# Fitting a minibinder to a charged face of a MerR regulator

A surface crowded with arginine and lysine poses a chemical problem. Its charges offer salt bridges, but water competes for them, and a binder must also accommodate the uncharged groups in between. Here that surface belonged to a DNA-binding transcriptional regulator of the MerR family from Paracoccus homiensis.

Target sequence: MFSIGQMSRQSGVKVPTIRYYEQIGLLPAPDRSAGNQRRYDQAALQQLRFIRHARQLGFHLDAIAGLIELQSLPDPSCHDARRIARAQLSEVRGRIARLQALETELDRIAEGCHGDCGPGDCVVLASVADHASCVTAHDAPPDLGDSPRGAP

Starting minibinder, 73 residues: MTLRERFRRRARRARRAIRRRSPRALEYFEEAFEALMAAFMEENGLGEEELDEFYDEFEDEMDEFVAFAFAPQ

Modelled complex:
Amino acid sequence: MFSIGQMSRQSGVKVPTIRYYEQIGLLPAPDRSAGNQRRYDQAALQQLRFIRHARQLGFHLDAIAGLIELQSLPDPSCHDARRIARAQLSEVRGRIARLQALETELDRIAEGCHGDCGPGDCVVLASVADHASCVTAHDAPPDLGDSPRGAP
Amino acid sequence: MTLRERFRRRARRARRAIRRRSPRALEYFEEAFEALMAAFMEENGLGEEELDEFYDEFEDEMDEFVAFAFAPQ
């Protein structure tokens, strides 16, 4: 019914990303036409859209796989779905706390500079070069490789 | 040089942009693929109306490109 190009246009997911989801089993392998072309049904399109929306909410791929598994059950457990969502909420709260700690450290660094320092005397440059923020910002800002900066 | 060989040549060049251990690796992969396709289509006079047929015809080459980009390294 749909080609992979149509799937991409109607979901906002790029073609190679669709292929990647197929390779890791997040999207089932499509049927083939008589001409040996990939063909996707409406259910495949809805699953692809679901994956995109979950990525926009910041779910990691393993959590998305869990949510998809729940959708395929004849009587899905709201408890299991709530557990997955609460795990994501906990991760988001942790990211907020780390960003707030970073904000506090940057405030401290900025308050130590009066703006007329030379490069060799700059408190900001010295603080960034030193490990002063290493203890409080040991974890990188939550902009990891599978972050929610995916499709709008 | 055949159309398939031209695609594979450009795909090999595009792989260099993908070797990124980055929190944004998927985003860089998608950008590299779009640049690859834009250049390939322009070089060969292909329009957007040919895209669906192209994606179907060149499935093996795309699967190879995806497998390279996300292989564990």
């Amino acid at each position: 019914m749909f080609s992979i190009g149509q799937m991409s246009r109607q979901s906002g997911v790029k073609v190679p990303t669709i292929r990647y989801y197929e390779q890791i089993g997040l999207l089932p392998a499509p049927d083939r036409s008589a001409g040996n072309q990939r063909r996707y049904d409406q259910a495949a399109l809805q699953q692809l859209r679901f994956i995109r929306h979950a990525r926009q909410l910041g779910f990691h791929l393993d959590a998305i796989a869990g949510l998809i598994e729940l959708q395929s059950l004849p009587d899905p457990s709201c408890h299991d779905a709530r557990r997955i969502a609460r795990a994501q909420l906990s991760e988001v709260r942790g990211r907020i706390a780390r960003l707030q700690a970073l904000e506090t450290e940057l405030d401290r660094i900025a308050e130590g500079c009066h703006g007329d320092c030379g490069p060799g005397d700059c408190v900001v440059l010295a603080s960034v070069a030193d490990h002063a923020s290493c203890v409080t910002a040991h974890d990188a800002p939550p902009d990891l490789g599978d972050s929610p900066r995916g499709a709008p | 040089m055949t159309l398939r060989e031209r695609f594979r040549r450009r795909a090999r060049r595009a792989r260099r942009a993908i070797r990124r251990r980055s929190p944004r690796a998927l985003e860089y992969f998608e950008e590299a693929f779009e640049a690859l396709m834009a250049a390939f289509m322009e070089e060969n006079g292909l329009g957007e109306e040919e895209l669906d047929e192209f994606y179907d015809e060149f499935e093996d080459e795309m699967d190879e490109f995806v497998a390279f980009a996300f292989a564990p390294q």

All structures and outcomes below were computed by a prediction model, and none was measured in a lab. Each trial made substitutions in the template, meaning the best design up to that point.

## Acidic contacts on helices 2 and 3

Trial 1, E30D, left the design about as likely to bind, by the model. Like the glutamate, the shorter aspartate on binder helix 2 touched target Lys14 and hydrogen-bonded to target Thr17. The starting design remained the template.

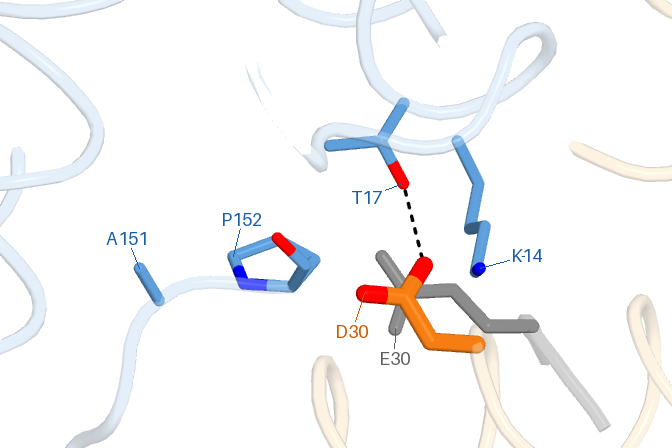
E30D, with the old side chain in gray, the new one in orange, and target residues including Lys14 and Thr17 in blue. In every panel, a dashed line is a polar contact in that particular model; some don't hold up in repeat predictions, and the text doesn't count them.

Trial 2, E59D, made predicted binding more likely. On binder helix 3, Glu59 had formed salt bridges with target Arg32 and Arg38. Aspartate paired with target Arg19 and Arg38 instead, suggesting that its shorter reach suited this arginine cluster. The variant became the template.

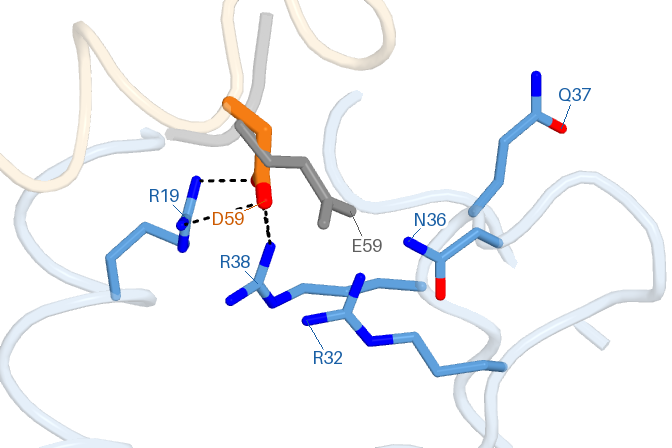
E59D among target Arg19, Arg32 and Arg38.

Trial 3 combined R19Q/R24Q/E34Q/Y55F, and the model judged it far less likely to bind. Binder Arg19 and Arg24 had made little or no contact, but Glu34 had paired with target Lys14, and Tyr55 had rested against target Gly5 and Val15. The variant could not be placed reliably. Losing the salt bridge may have mattered, though no substitution was isolated.

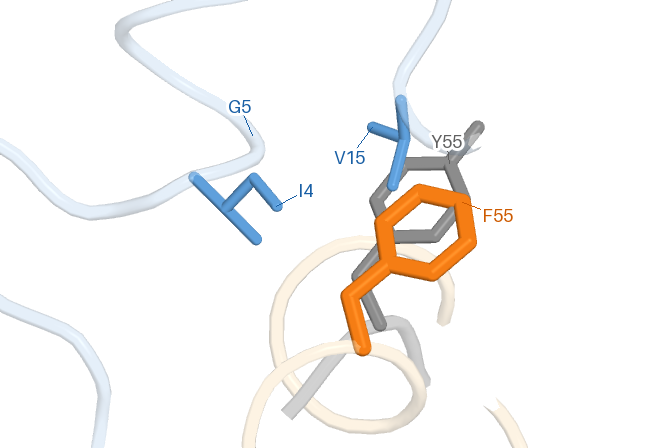
Y55F beside target Ile4, Gly5 and Val15.

## Around the arginine cluster

With F33Y/A39V/F58Y/D59M, trial 4 was far more likely to bind, by the model. Binder Tyr33 kept phenylalanine's contact with target Pro16 and added a hydrogen bond to target Arg19. Binder Met59 gave up aspartate's salt bridges and lay against target Arg38, while positions 39 and 58 had no steady contact before or after.

The binder also shifted, bringing its Ile18 and Leu26 against target Tyr20. Added nonpolar contact may have helped, but the credit belonged to the whole set, which was carried forward.

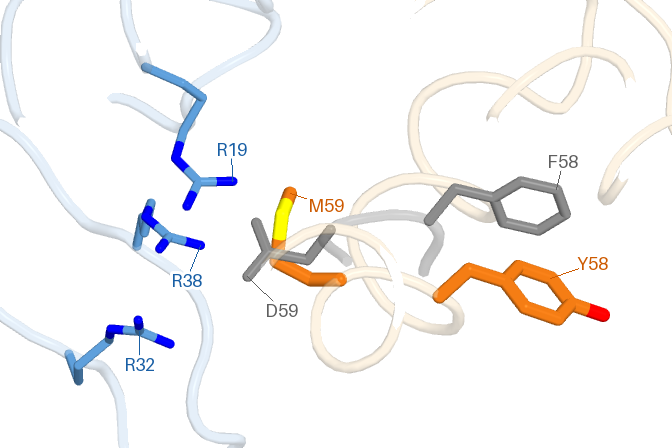
D59M and F58Y, shown with target Arg19, Arg32 and Arg38.

Trial 5, P23S/E27T/M59L/D63L, sharply lowered the predicted chance of binding and left no dependable placement. Binder Pro23 and Glu27 had been peripheral, whereas Met59 had touched target Arg38 and Asp63 had formed salt bridges with target Arg19, Arg32 and Arg38. Leucine cannot balance those charges, making D63L a plausible cause.

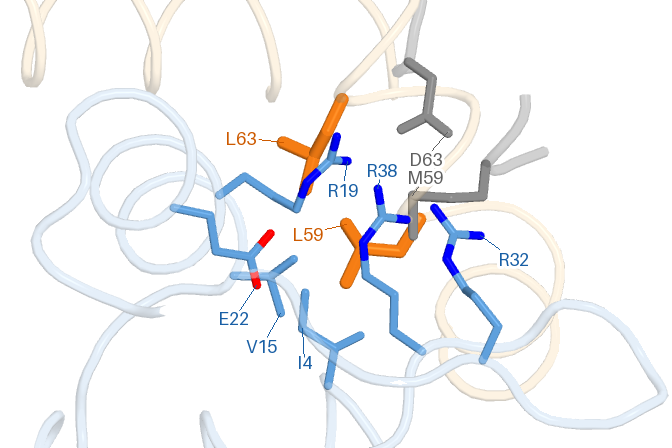
D63L and M59L near target Arg19, Arg32 and Arg38, with the variant overlaid on the earlier pose.

Trial 6 introduced I18L/L26V/M59Y/D63E, and modelled binding became far less likely. These substitutions reshaped the side chains meeting target Thr17, Tyr20 and the arginine cluster. Keeping a negative charge at binder position 63 was not enough, and without a trustworthy complex the cause stayed unclear.

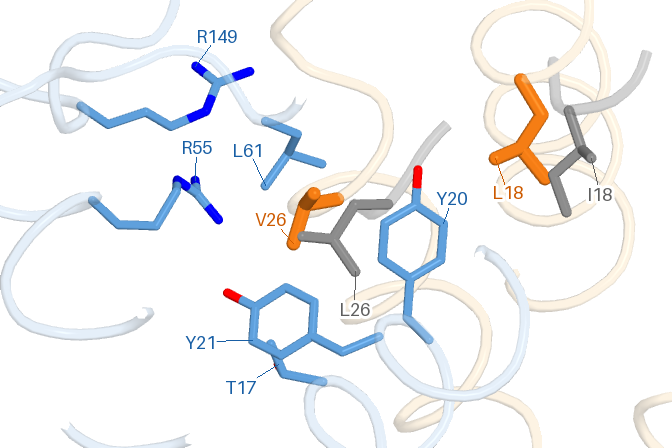
L26V and I18L near target Thr17 and Tyr20.

Trial 7, Y33F/E57M/M59E, made little difference to the predicted likelihood of binding. Binder Phe33 lost the hydrogen bond but touched target Val15, Pro16 and Arg19. Binder Glu59 restored salt bridges to target Arg32 and Arg38, and position 57 still had no steady contact. Either positions 33 and 59 were tolerant, or gains offset losses. The template was unchanged.

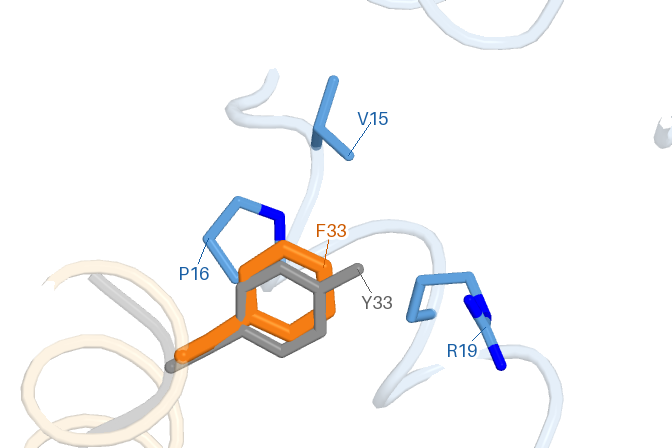
Y33F beside target Val15, Pro16 and Arg19.

Trial 8 tested D63N alone, and the model found binding far less likely. Asparagine is close to aspartate in size but lacks the charge that had paired with target Arg19, Arg32 and Arg38. No reliable complex emerged, which suggested that this charge anchored the binder.

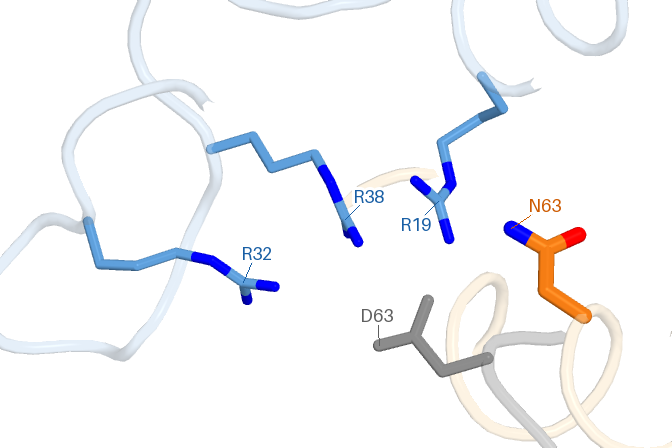
D63N with target Arg19, Arg32 and Arg38.

## Along the target helix from Pro16 to Ile24

Trial 9, A25S/F29Y/Y33W/F70I, gave a design far less likely to bind, by the model. Binder Ala25 had only grazed the target, but the rings at 29, 33 and 70 had together covered target Pro16, Arg19, Tyr20, Gln23 and Ile24. Changing their shapes may have spoiled the fit, although the resulting complex was too uncertain to show how.

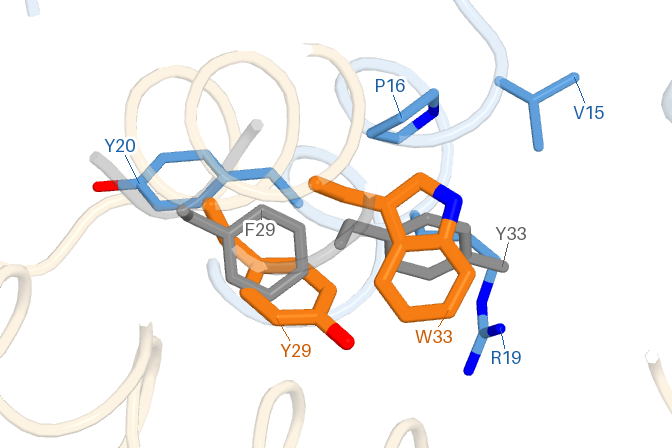
Y33W and F29Y near target Pro16, Arg19 and Tyr20, with the variant superimposed on the earlier pose.

In trial 10, V66A cut the modelled likelihood of binding steeply. Binder Val66 had touched target Gln23, whereas alanine made no steady contact. Binder Phe70 also lost target Tyr20 and Gln23, and binder Phe29 traded target Pro16 for Gln23. Valine's bulk apparently helped seat the surrounding rings.

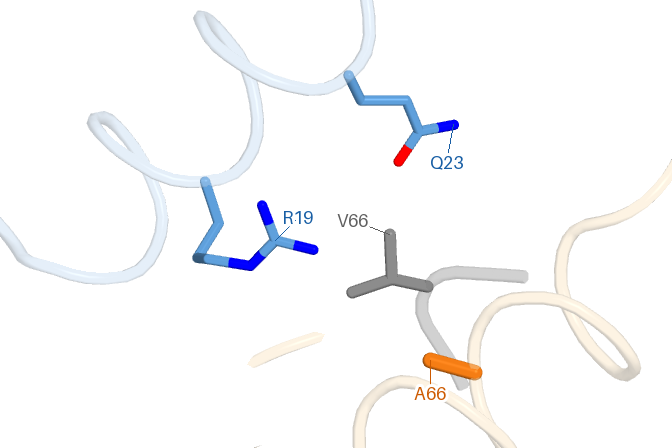
V66A near target Arg19 and Gln23.

Trial 11, E34D/V66E/F70Y, was much less likely to bind in the prediction, which settled on no clear arrangement. It shortened the acid that had reached target Lys14 and added polarity where binder Val66 and Phe70 had met the target helix. The cost of burying polar groups was one possible explanation.

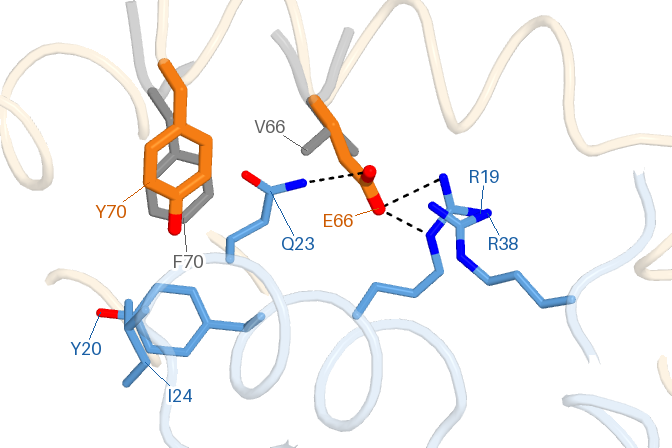
V66E and F70Y with target Tyr20, Gln23 and Ile24.

## Helix 1 and the edge near target Gln37

Trial 12 made R6E/R10K/D56K, and the model rated binding more likely. Binder positions 6 and 10 had no steady target contact in either form, and Lys56 touched target Gln37 as aspartate had. Elsewhere, binder Tyr33 lost contact with target Arg19. The contacts did not explain the gain, but all three substitutions entered the template.

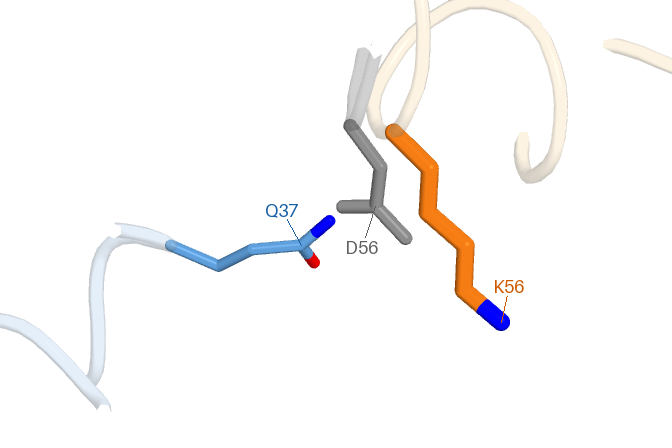
D56K beside target Gln37.

## Helix 2 and the loop before it

After A25D/L26I/Y33F/E34M in trial 13, predicted binding was far less likely, with no reliable placement. Binder Ala25 had brushed target Tyr20, Leu26 had met target Thr17 and Tyr20, and Tyr33 had covered target Val15 and Pro16. Phenylalanine had been tolerated at 33 before, so suspicion fell more on the other substitutions, including the removal of the acid paired with target Lys14.

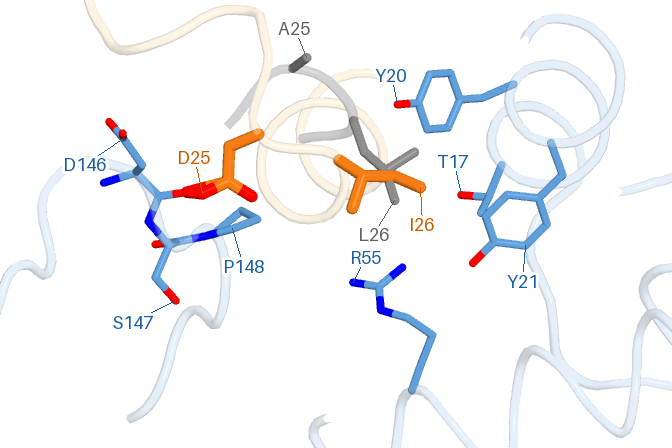
L26I and A25D near target Thr17 and Tyr20.

Trial 14 repeated E30D on the current template, and this time the model considered binding far less likely. Binder Glu30 had touched target Pro16 and hydrogen-bonded to target Thr17, while the aspartate variant had no dependable position. Perhaps the shift since trial 1 had made the longer reach necessary. A substitution tolerated in one design need not be tolerated in its descendants.

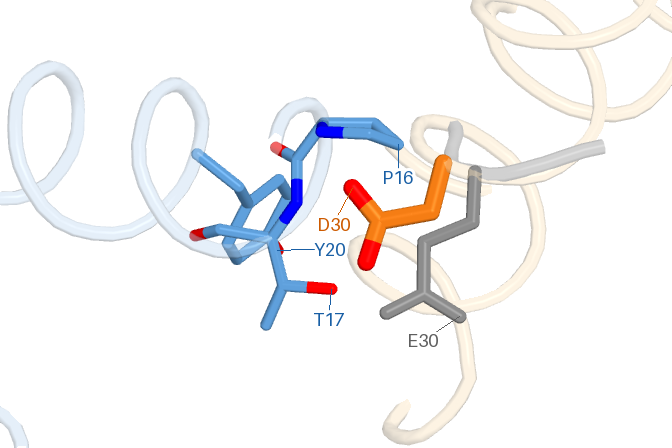
E30D near target Pro16, Thr17 and Tyr20, with the variant overlaid on the earlier pose.

Trial 15, E34K, made the design far less likely to bind, by the model. It replaced the salt-bridge partner of target Lys14 with another positive charge, and no convincing complex formed. Lost attraction, possibly compounded by repulsion, was the likely reason.

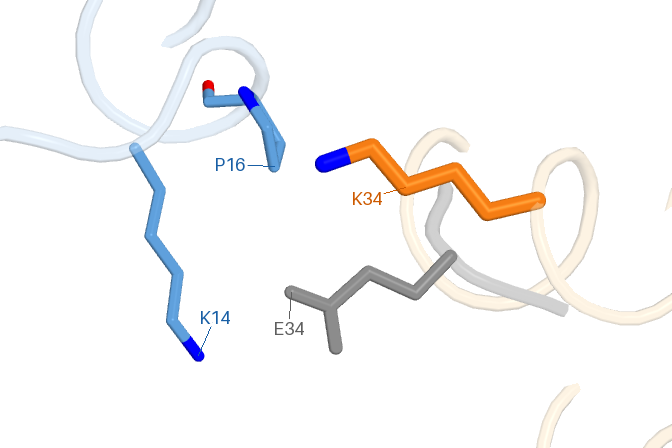
E34K near target Lys14 and Pro16, with the variant placed in the earlier pose.

Trial 16, S22D, left the predicted chance of binding essentially level. Neither side chain at this binder loop position made steady contact with the target, and the substitution was not kept.

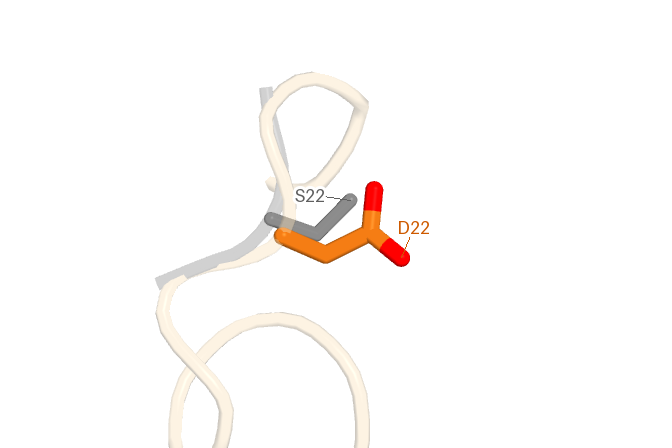
S22D on the binder, with no target residue near enough to appear.

## What this surface asks of a binder

The best design came from trial 12 and was far more likely to bind than the start, by the model. It carried R6E/R10K/F33Y/A39V/D56K/F58Y/E59M.

Final sequence: MTLREEFRRKARRARRAIRRRSPRALEYFEEAYEALMAVFMEENGLGEEELDEFYKEYMDEMDEFVAFAFAPQ

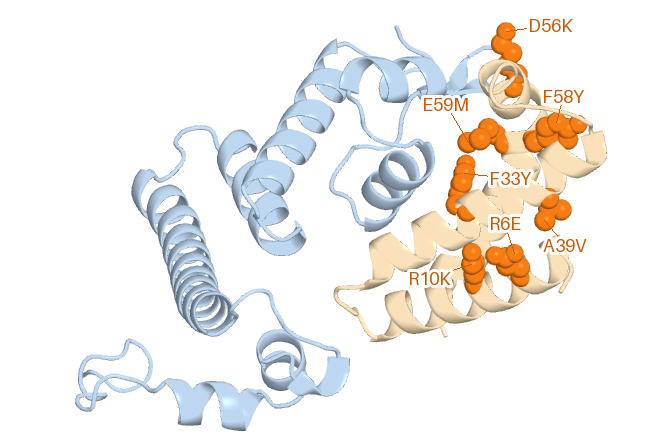
The final complex, with the target in pale blue, the binder in pale orange, and side chains that differ from the start as orange spheres.

The predictions favored precisely placed acids on the binder: Asp63 against target Arg19 and Arg38, Glu34 against target Lys14, and Glu30 reaching target Thr17. Negative charge was not needed everywhere, since the best design had methionine at 59 and lysine at 56. Binder Asp52 paired with target Arg9, but was never varied.

They also favored nonpolar and aromatic cover. Binder Ile18, Leu26, Phe29 and Phe70 surrounded target Tyr20, a phenylalanine or tyrosine at 33 met target Pro16, and Val66 met target Gln23. Binder Tyr55 lay over target Ile4, Gly5 and Val15. Of these positions, only 66 was tested alone, so the others' individual roles were less certain.

The clearest things to avoid in the final binding arrangement, by the model, were neutralizing binder position 63, reversing the charge at 34, shortening the acid at 30 and shrinking the side chain at 66.